# Side-chain swaps in a minibinder against corrinoid adenosyltransferase

The target was a corrinoid adenosyltransferase from the PVC group of bacteria, possibly a single domain of the protein. Its site consisted of helices and neighbouring loops, with both nonpolar and charged side chains exposed.

Target sequence: MNDHGITSLTGGESLDKSAPIICAVGSMDELNAALGLLRAILPAGPDAEQVAEWQRQTLRIGAELATGRAQLPAEAVAALDRQLVEREAALPPPDGFVLPGNNETTARAHWARVMCRRAERTVVAVRATHPERVFPATLAWLNRLSSCLFALARAYEPQ

Starting minibinder, 63 residues: SKEEKHKKILKKAKKKMKKMGFSKKDIKKVLKEIKQLMKEMPDDEDLEDLAAYLIAVAYIDIN

Predicted complex (target, then binder):
Amino acid sequence: MNDHGITSLTGGESLDKSAPIICAVGSMDELNAALGLLRAILPAGPDAEQVAEWQRQTLRIGAELATGRAQLPAEAVAALDRQLVEREAALPPPDGFVLPGNNETTARAHWARVMCRRAERTVVAVRATHPERVFPATLAWLNRLSSCLFALARAYEPQ
Amino acid sequence: SKEEKHKKILKKAKKKMKKMGFSKKDIKKVLKEIKQLMKEMPDDEDLEDLAAYLIAVAYIDIN
């Protein structure tokens, strides 16, 4: 019931004009939680550390949406590109459709992947109404992250 | 100093949440979360903006 709080968050615009930003802020929180759910069952090591860093980047994107100031490091997308190349190099060629859920790790990686795609859609909606709040690197990063999560899910599929 | 910067951010966050109508209990809870964020990302240049994000998330959760 705090319409004044919503207005303050979006810089004084009406409630219906702020709805995309609110949705995107919420979606970034959801994505971070989904990544946390994945990280919680990963063994201590490089994969868990990488997911924690992805979670920190989702916090930076959330801050961009809330403030309109760029936060994502200049090298963030390039880092994901390198991670994707490394992960795909360790995988056999894709062998058709796999129903998510063969184990807990792949299930949670796929859940995080689709939450990432959902978050991307909400950020696109913000760009349509508040383009000054959405930086090109942010959308690229979300797109690349979903690919990294797909590769991670494949890496944990039973052979 | 880093400690002085962090204290200033917490003071600003408290003032903002009061203006937004957060209860005393909710303000205390969110300030605790911001302090934990500062431990997780102590060297981030724009901790104030990260705090603003946490306030936005908390506002959505309450309302």

All structures and outcomes here came from prediction, and no binding was measured.

At the start, the binder's third helix lay against target Leu9, Val25 and Leu59, while binder Glu40, Asp44 and Asp49 formed salt bridges with target Arg56, Arg60 and Arg69, respectively. Each mutant carried two swaps in the binder and was made from, and compared with, the best design so far.

## Leu50 to Ile and Ala56 to Asp

Swapping Leu50 to Ile and Ala56 to Asp, both in the third helix, gave a mutant that ranked better, and both were kept. Ala56 had simply rested on target Leu9, whereas aspartate also hydrogen-bonded to the backbone and side chain of target Thr10, a plausible source of the gain. Ile50 held target Leu59 but let go of Arg60. The binder also shifted, taking its Tyr53 off target Ala63.

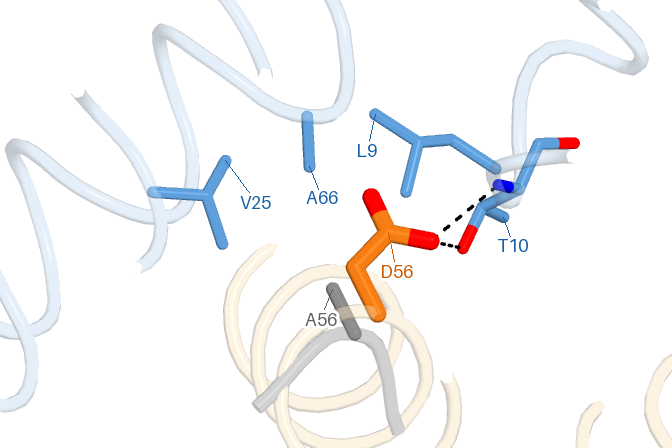
Ala56 to Asp beside target Leu9 and Thr10, with the old side chain gray, the new one orange and target residues blue. Throughout, dashed lines are the polar contacts of just the one model drawn; the discussion ignores those that don't recur across predictions.

## Ile50 to Met and Asp56 to Ala

The mutant with Ile50 to Met and Asp56 to Ala ranked far worse. Met50 lay against target Arg60 instead of Leu59, and Ala56 met target Ile6 but could not replace the hydrogen bonds to Thr10. Binder Asn63 also lost its backbone hydrogen bond to target Lys17. Either swap could have been responsible.

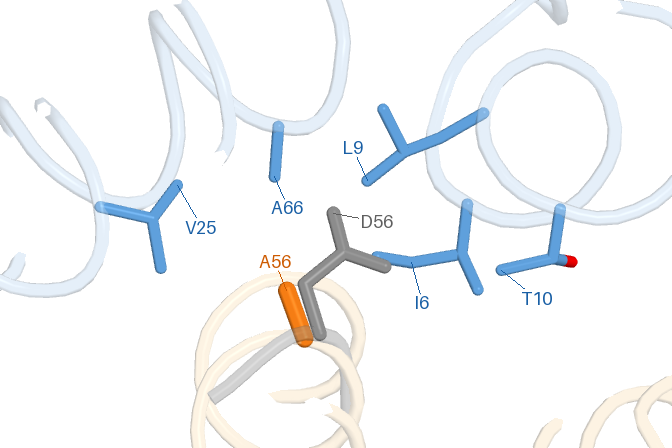
Asp56 to Ala, with target Ile6, Leu9 and Thr10.

## Leu37 to Val and Leu54 to Met

Together, Leu37 to Val and Leu54 to Met were predicted to be neutral, and neither was kept. The leucines, in the second and third helices, had only grazed target Leu59. Valine did likewise and methionine made no lasting contact, so there was probably little to lose, although binder Glu40 gained a backbone hydrogen bond to target Arg56.

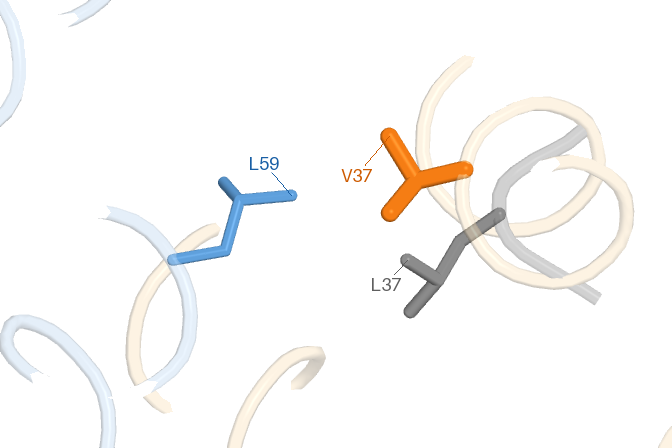
Leu37 to Val near target Leu59.

## Tyr53 to Phe and Asp56 to Ala

Changing Tyr53 to Phe and Asp56 to Ala was predicted to destabilize the complex greatly. In the middle of the third helix, phenylalanine still sat among target Val25, Leu59 and Gly62, but lacked the hydroxyl that had bonded to the backbone of target Asp29. Ala56 again gave up the bonds to target Thr10. Losing polar anchors at both places likely explained the drop.

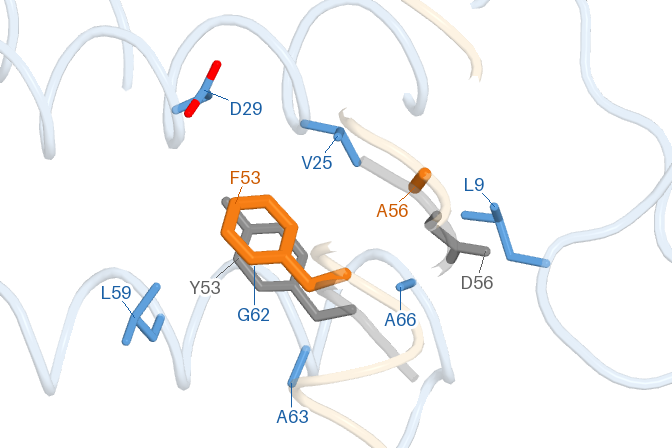
Tyr53 to Phe and Asp56 to Ala among target Leu9, Val25, Asp29 and Leu59.

## Asp49 to Glu and Tyr59 to Trp

With Asp49 to Glu and Tyr59 to Trp, the mutant was superior by the score and became the best design so far. Glu49, early in the third helix, kept the salt bridge to target Arg69 and now also lay against that residue, leaving target Gln71. Its extra methylene may have given a more comfortable reach. Near the helix's other end, Trp59 touched target Ser8 as tyrosine had, and its share of the gain could not be separated.

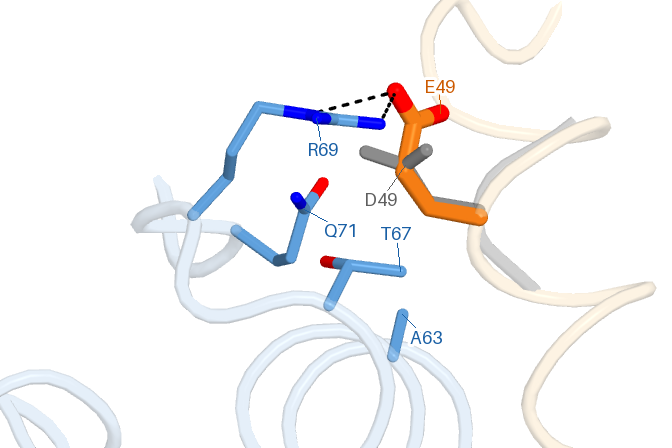
Asp49 to Glu, with target Thr67, Arg69 and Gln71.

## Asp56 to Ile and Asn63 to Lys

Asp56 to Ile with Asn63 to Lys was predicted to be strongly deleterious. Ile56 traded the hydrogen bonds to target Thr10 for nonpolar contact with Leu9, Val25 and Ala66. At the binder's C terminus, Asn63 had brushed target Met1, Asn2 and Lys17, while lysine found no stable partner, perhaps because Lys17 repelled it. The binder also moved, and its Ile60 came off target Val25.

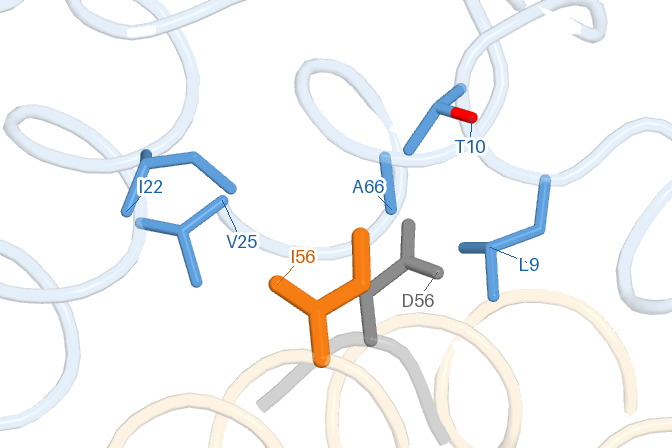
Asp56 to Ile near target Leu9, Thr10, Val25 and Ala66.

## Ile50 to Met and Ala52 to Asn

Combining Ile50 to Met with Ala52 to Asn left the design far inferior by the score. Ile50 had rested on target Leu59, and Ala52, also in the third helix, had lightly touched target Thr10, Ala66 and Thr67. The mutant could not be placed reliably on the target, so there were no new contacts to explain the result.

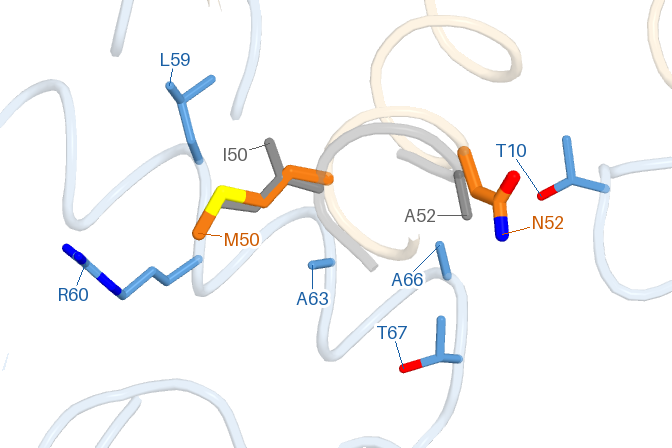
Ile50 to Met and Ala52 to Asn, with target Thr10, Leu59, Ala66 and Thr67.

## Asp46 to Asn and Asp56 to Ile

The mutant carrying Asp46 to Asn and Asp56 to Ile ranked better, and both swaps were carried forward. Asn46, in the loop before the third helix, moved from target Gln71 to Ala70, and Ile56 again met target Leu9, Val25 and Ala66. As the binder resettled, its Glu49 reached target Ala63 and its Ile50 reached target Arg60 and Ala63, though its Ile60 left target Val25.

Ile56 had made the same contacts when paired with Lys63, so the opposite outcomes pointed to the accompanying swaps. Lys63 may have hurt, Asn46 may have helped, or both.

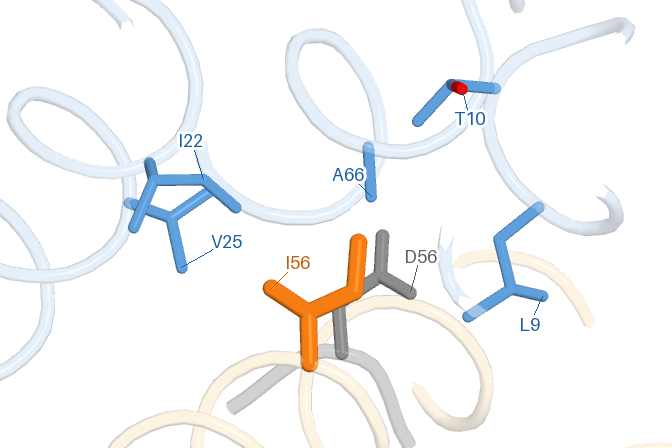
Asp56 to Ile among target Leu9, Ile22, Val25 and Ala66.

## Ile55 to Val and Ile56 to Lys

Swapping Ile55 to Val and Ile56 to Lys was predicted to destabilize the complex. Both third-helix positions lost their hold on target Leu9. Lys56 lay along target Ile22, Val25 and Ala66, nonpolar surroundings that probably suited its charge poorly. The return of binder Ile60 to target Val25 did not compensate.

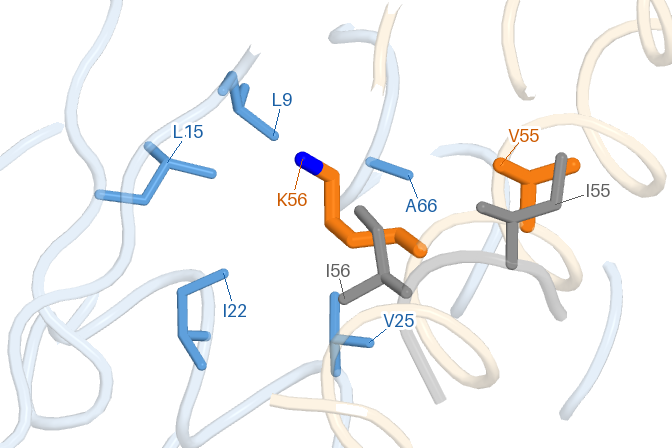
Ile55 to Val and Ile56 to Lys, with target Leu9, Ile22, Val25 and Ala66.

## Glu49 to Asp and Asn63 to Tyr

Glu49 to Asp with Asn63 to Tyr ranked worse. The shorter acid kept the salt bridge to target Arg69 but exchanged Ala63 and Ala70 for Gln71. Binder Asn46 also turned to Gln71, and binder Ile50 lost target Arg60 and Ala63. Since Tyr63 preserved the backbone hydrogen bond to target Lys17, the shortening at position 49 seemed the likelier cause.

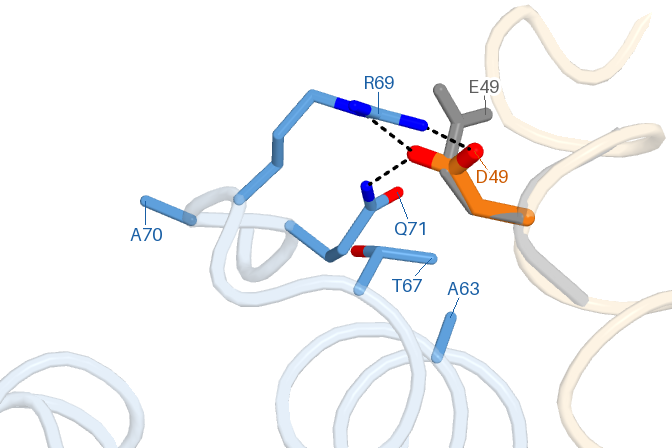
Glu49 to Asp beside target Ala63, Arg69, Ala70 and Gln71.

## Glu49 to Asp and Tyr53 to Phe

Pairing Glu49 to Asp with Tyr53 to Phe was predicted to be highly deleterious. Asp49 again favored target Gln71, and binder Ile50 again withdrew from target Arg60 and Ala63. Phe53 retained the ring's packing but lost the hydrogen bond to the backbone of target Asp29. Both phenylalanine mutants thus fell steeply, suggesting that the hydroxyl mattered, though neither tested it alone.

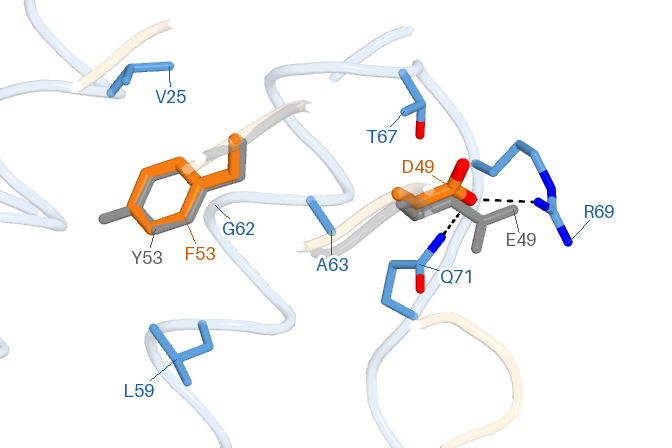
Tyr53 to Phe and Glu49 to Asp, with target Val25, Leu59, Arg69 and Gln71.

## Ala52 to Leu and Tyr53 to Trp

With Ala52 to Leu and Tyr53 to Trp, the design ranked far worse. Leu52 reached target Leu9, and Trp53 occupied the tyrosine's patch of target Val25, Met28, Leu59 and Gly62, but without the hydrogen bond to Asp29. Binder Glu49 also lost packing against target Ala63 and Arg69. Extra bulk apparently could not stand in for a well-placed hydroxyl.

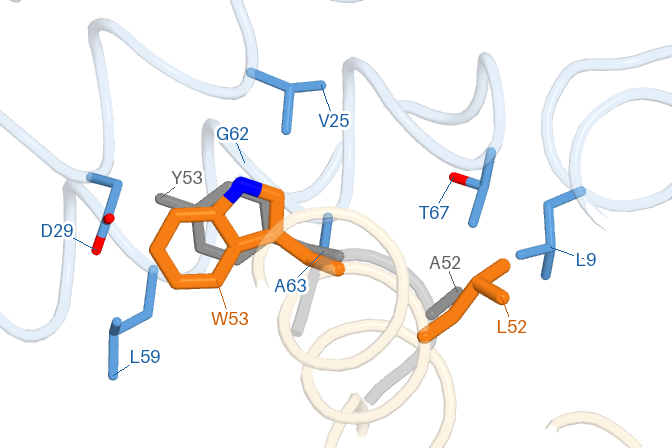
Tyr53 to Trp and Ala52 to Leu among target Leu9, Val25, Asp29 and Leu59.

## Met20 to His and Ile60 to Trp

The mutant with Met20 to His and Ile60 to Trp was inferior by the score. In the first helix, His20 kept methionine's contact with target Leu9, added Ser8 and hydrogen-bonded to the backbone of Gly5. Trp60, late in the third helix, stayed on target Ile22 but lost the backbone hydrogen bond to Lys17, and binder Glu49 left target Ala63. Those losses may have outweighed the histidine's gains.

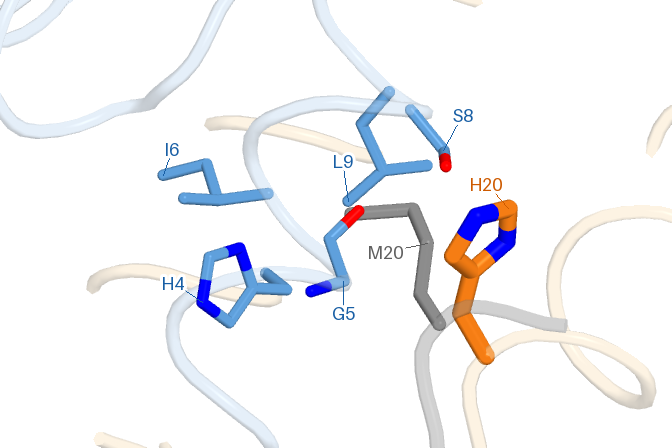
Met20 to His near target Gly5, Ser8 and Leu9.

## Met41 to Ser and Glu49 to Asp

Met41 to Ser with Glu49 to Asp was predicted to destabilize the complex severely. Met41, in the loop after the second helix, had leaned on target Arg56. Serine did not, and the salt bridge from binder Glu40 to that arginine also disappeared, so methionine may have been holding it in position. Asp49 once more left target Ala63 and Ala70 for Gln71.

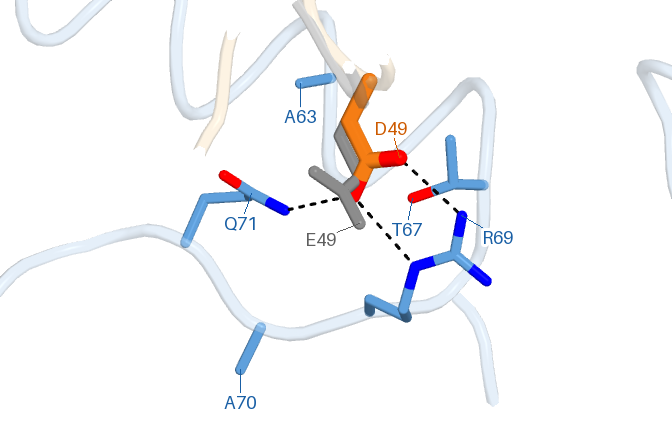
Glu49 to Asp, with target Ala63, Thr67, Arg69 and Gln71.

## Lys19 to Arg and Ile56 to Lys

Changing Lys19 to Arg and Ile56 to Lys gave a mutant that ranked worse. Neither residue at position 19, in the first helix, engaged the target consistently. Lys56 kept target Val25 and Ala66 but again lost Leu9, strengthening the inference that lysine fitted this patch less well than isoleucine.

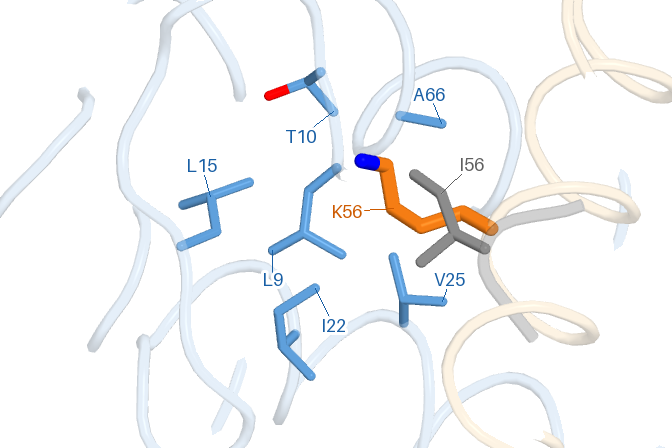
Ile56 to Lys beside target Leu9, Val25 and Ala66.

## Glu49 to Arg and Asn63 to Met

Glu49 to Arg and Asn63 to Met made the design far inferior by the score. Arg49 put a positive charge beside target Arg69, probably turning a salt bridge into a repulsion, and binder Ile50 slipped off target Arg60 and Ala63. Met63 only skimmed target Lys17, without the earlier backbone hydrogen bond.

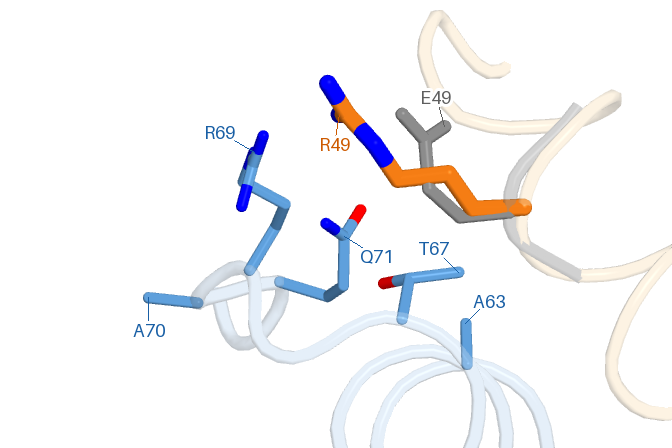
Glu49 to Arg near target Thr67, Arg69 and Ala70.

## Met20 to Ile and Asp44 to Ala

The combination of Met20 to Ile and Asp44 to Ala was predicted to be strongly deleterious. Ile20 added target Met1, Gly5 and Ile6 to the contact with Leu9. In the binder's loop, however, Ala44 could not form the salt bridge to target Arg60, and nearby Glu49 left target Ala63 and Ala70. The missing charge pair was the simplest explanation, though Ile20 may have contributed.

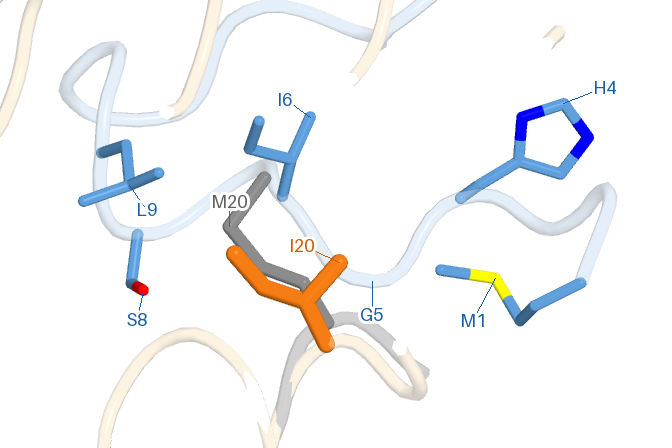
Met20 to Ile, with target Met1, Gly5, Ile6 and Leu9.

## The resulting design and what the predictions favored

The best design overall was the mutant that introduced Asn46 and Ile56. It ranked far better than the start and had a confidently predicted interface. Its net changes were Asp46 to Asn, Asp49 to Glu, Leu50 to Ile, Ala56 to Ile and Tyr59 to Trp.

Final sequence: SKEEKHKKILKKAKKKMKKMGFSKKDIKKVLKEIKQLMKEMPDDENLEEIAAYLIIVAWIDIN

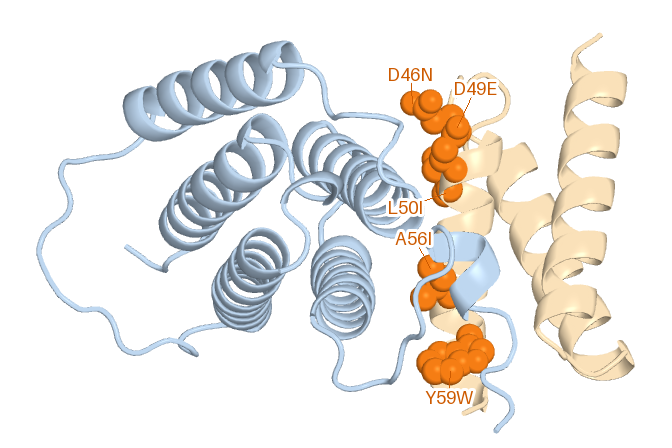
The whole final complex, with the target pale blue, the binder pale orange and side chains that differ from the start as orange spheres.

The predictions favored a largely nonpolar third helix with well-placed polar anchors. Binder position 53 did best as tyrosine, its ring against target Val25, Met28, Leu59 and Gly62 and its hydroxyl bonded to the Asp29 backbone. Binder Ile50 covered target Leu59, Arg60 and Ala63. Position 56 could take aspartate bonded to target Thr10 or, alongside binder Asn46, isoleucine against target Leu9, Val25 and Ala66. Binder Lys16, Met20 and Ile55 also gathered around target Leu9, while binder Trp59, Ile60 and Asn63 met target Lys17.

Facing the target's arginines, the predictions favored acids: Glu40, with Met41 beside it, for Arg56, Asp44 for Arg60, and the longer glutamate at position 49 for Arg69. They disfavored binders with arginine or aspartate at 49, methionine at 50, phenylalanine or tryptophan at 53, lysine or alanine at 56, or small uncharged residues at 41 or 44. Because the swaps came in pairs, each preference remained an inference, but added packing generally did not rescue a mutant that had lost an arginine's salt bridge or the tyrosine's hydrogen bond.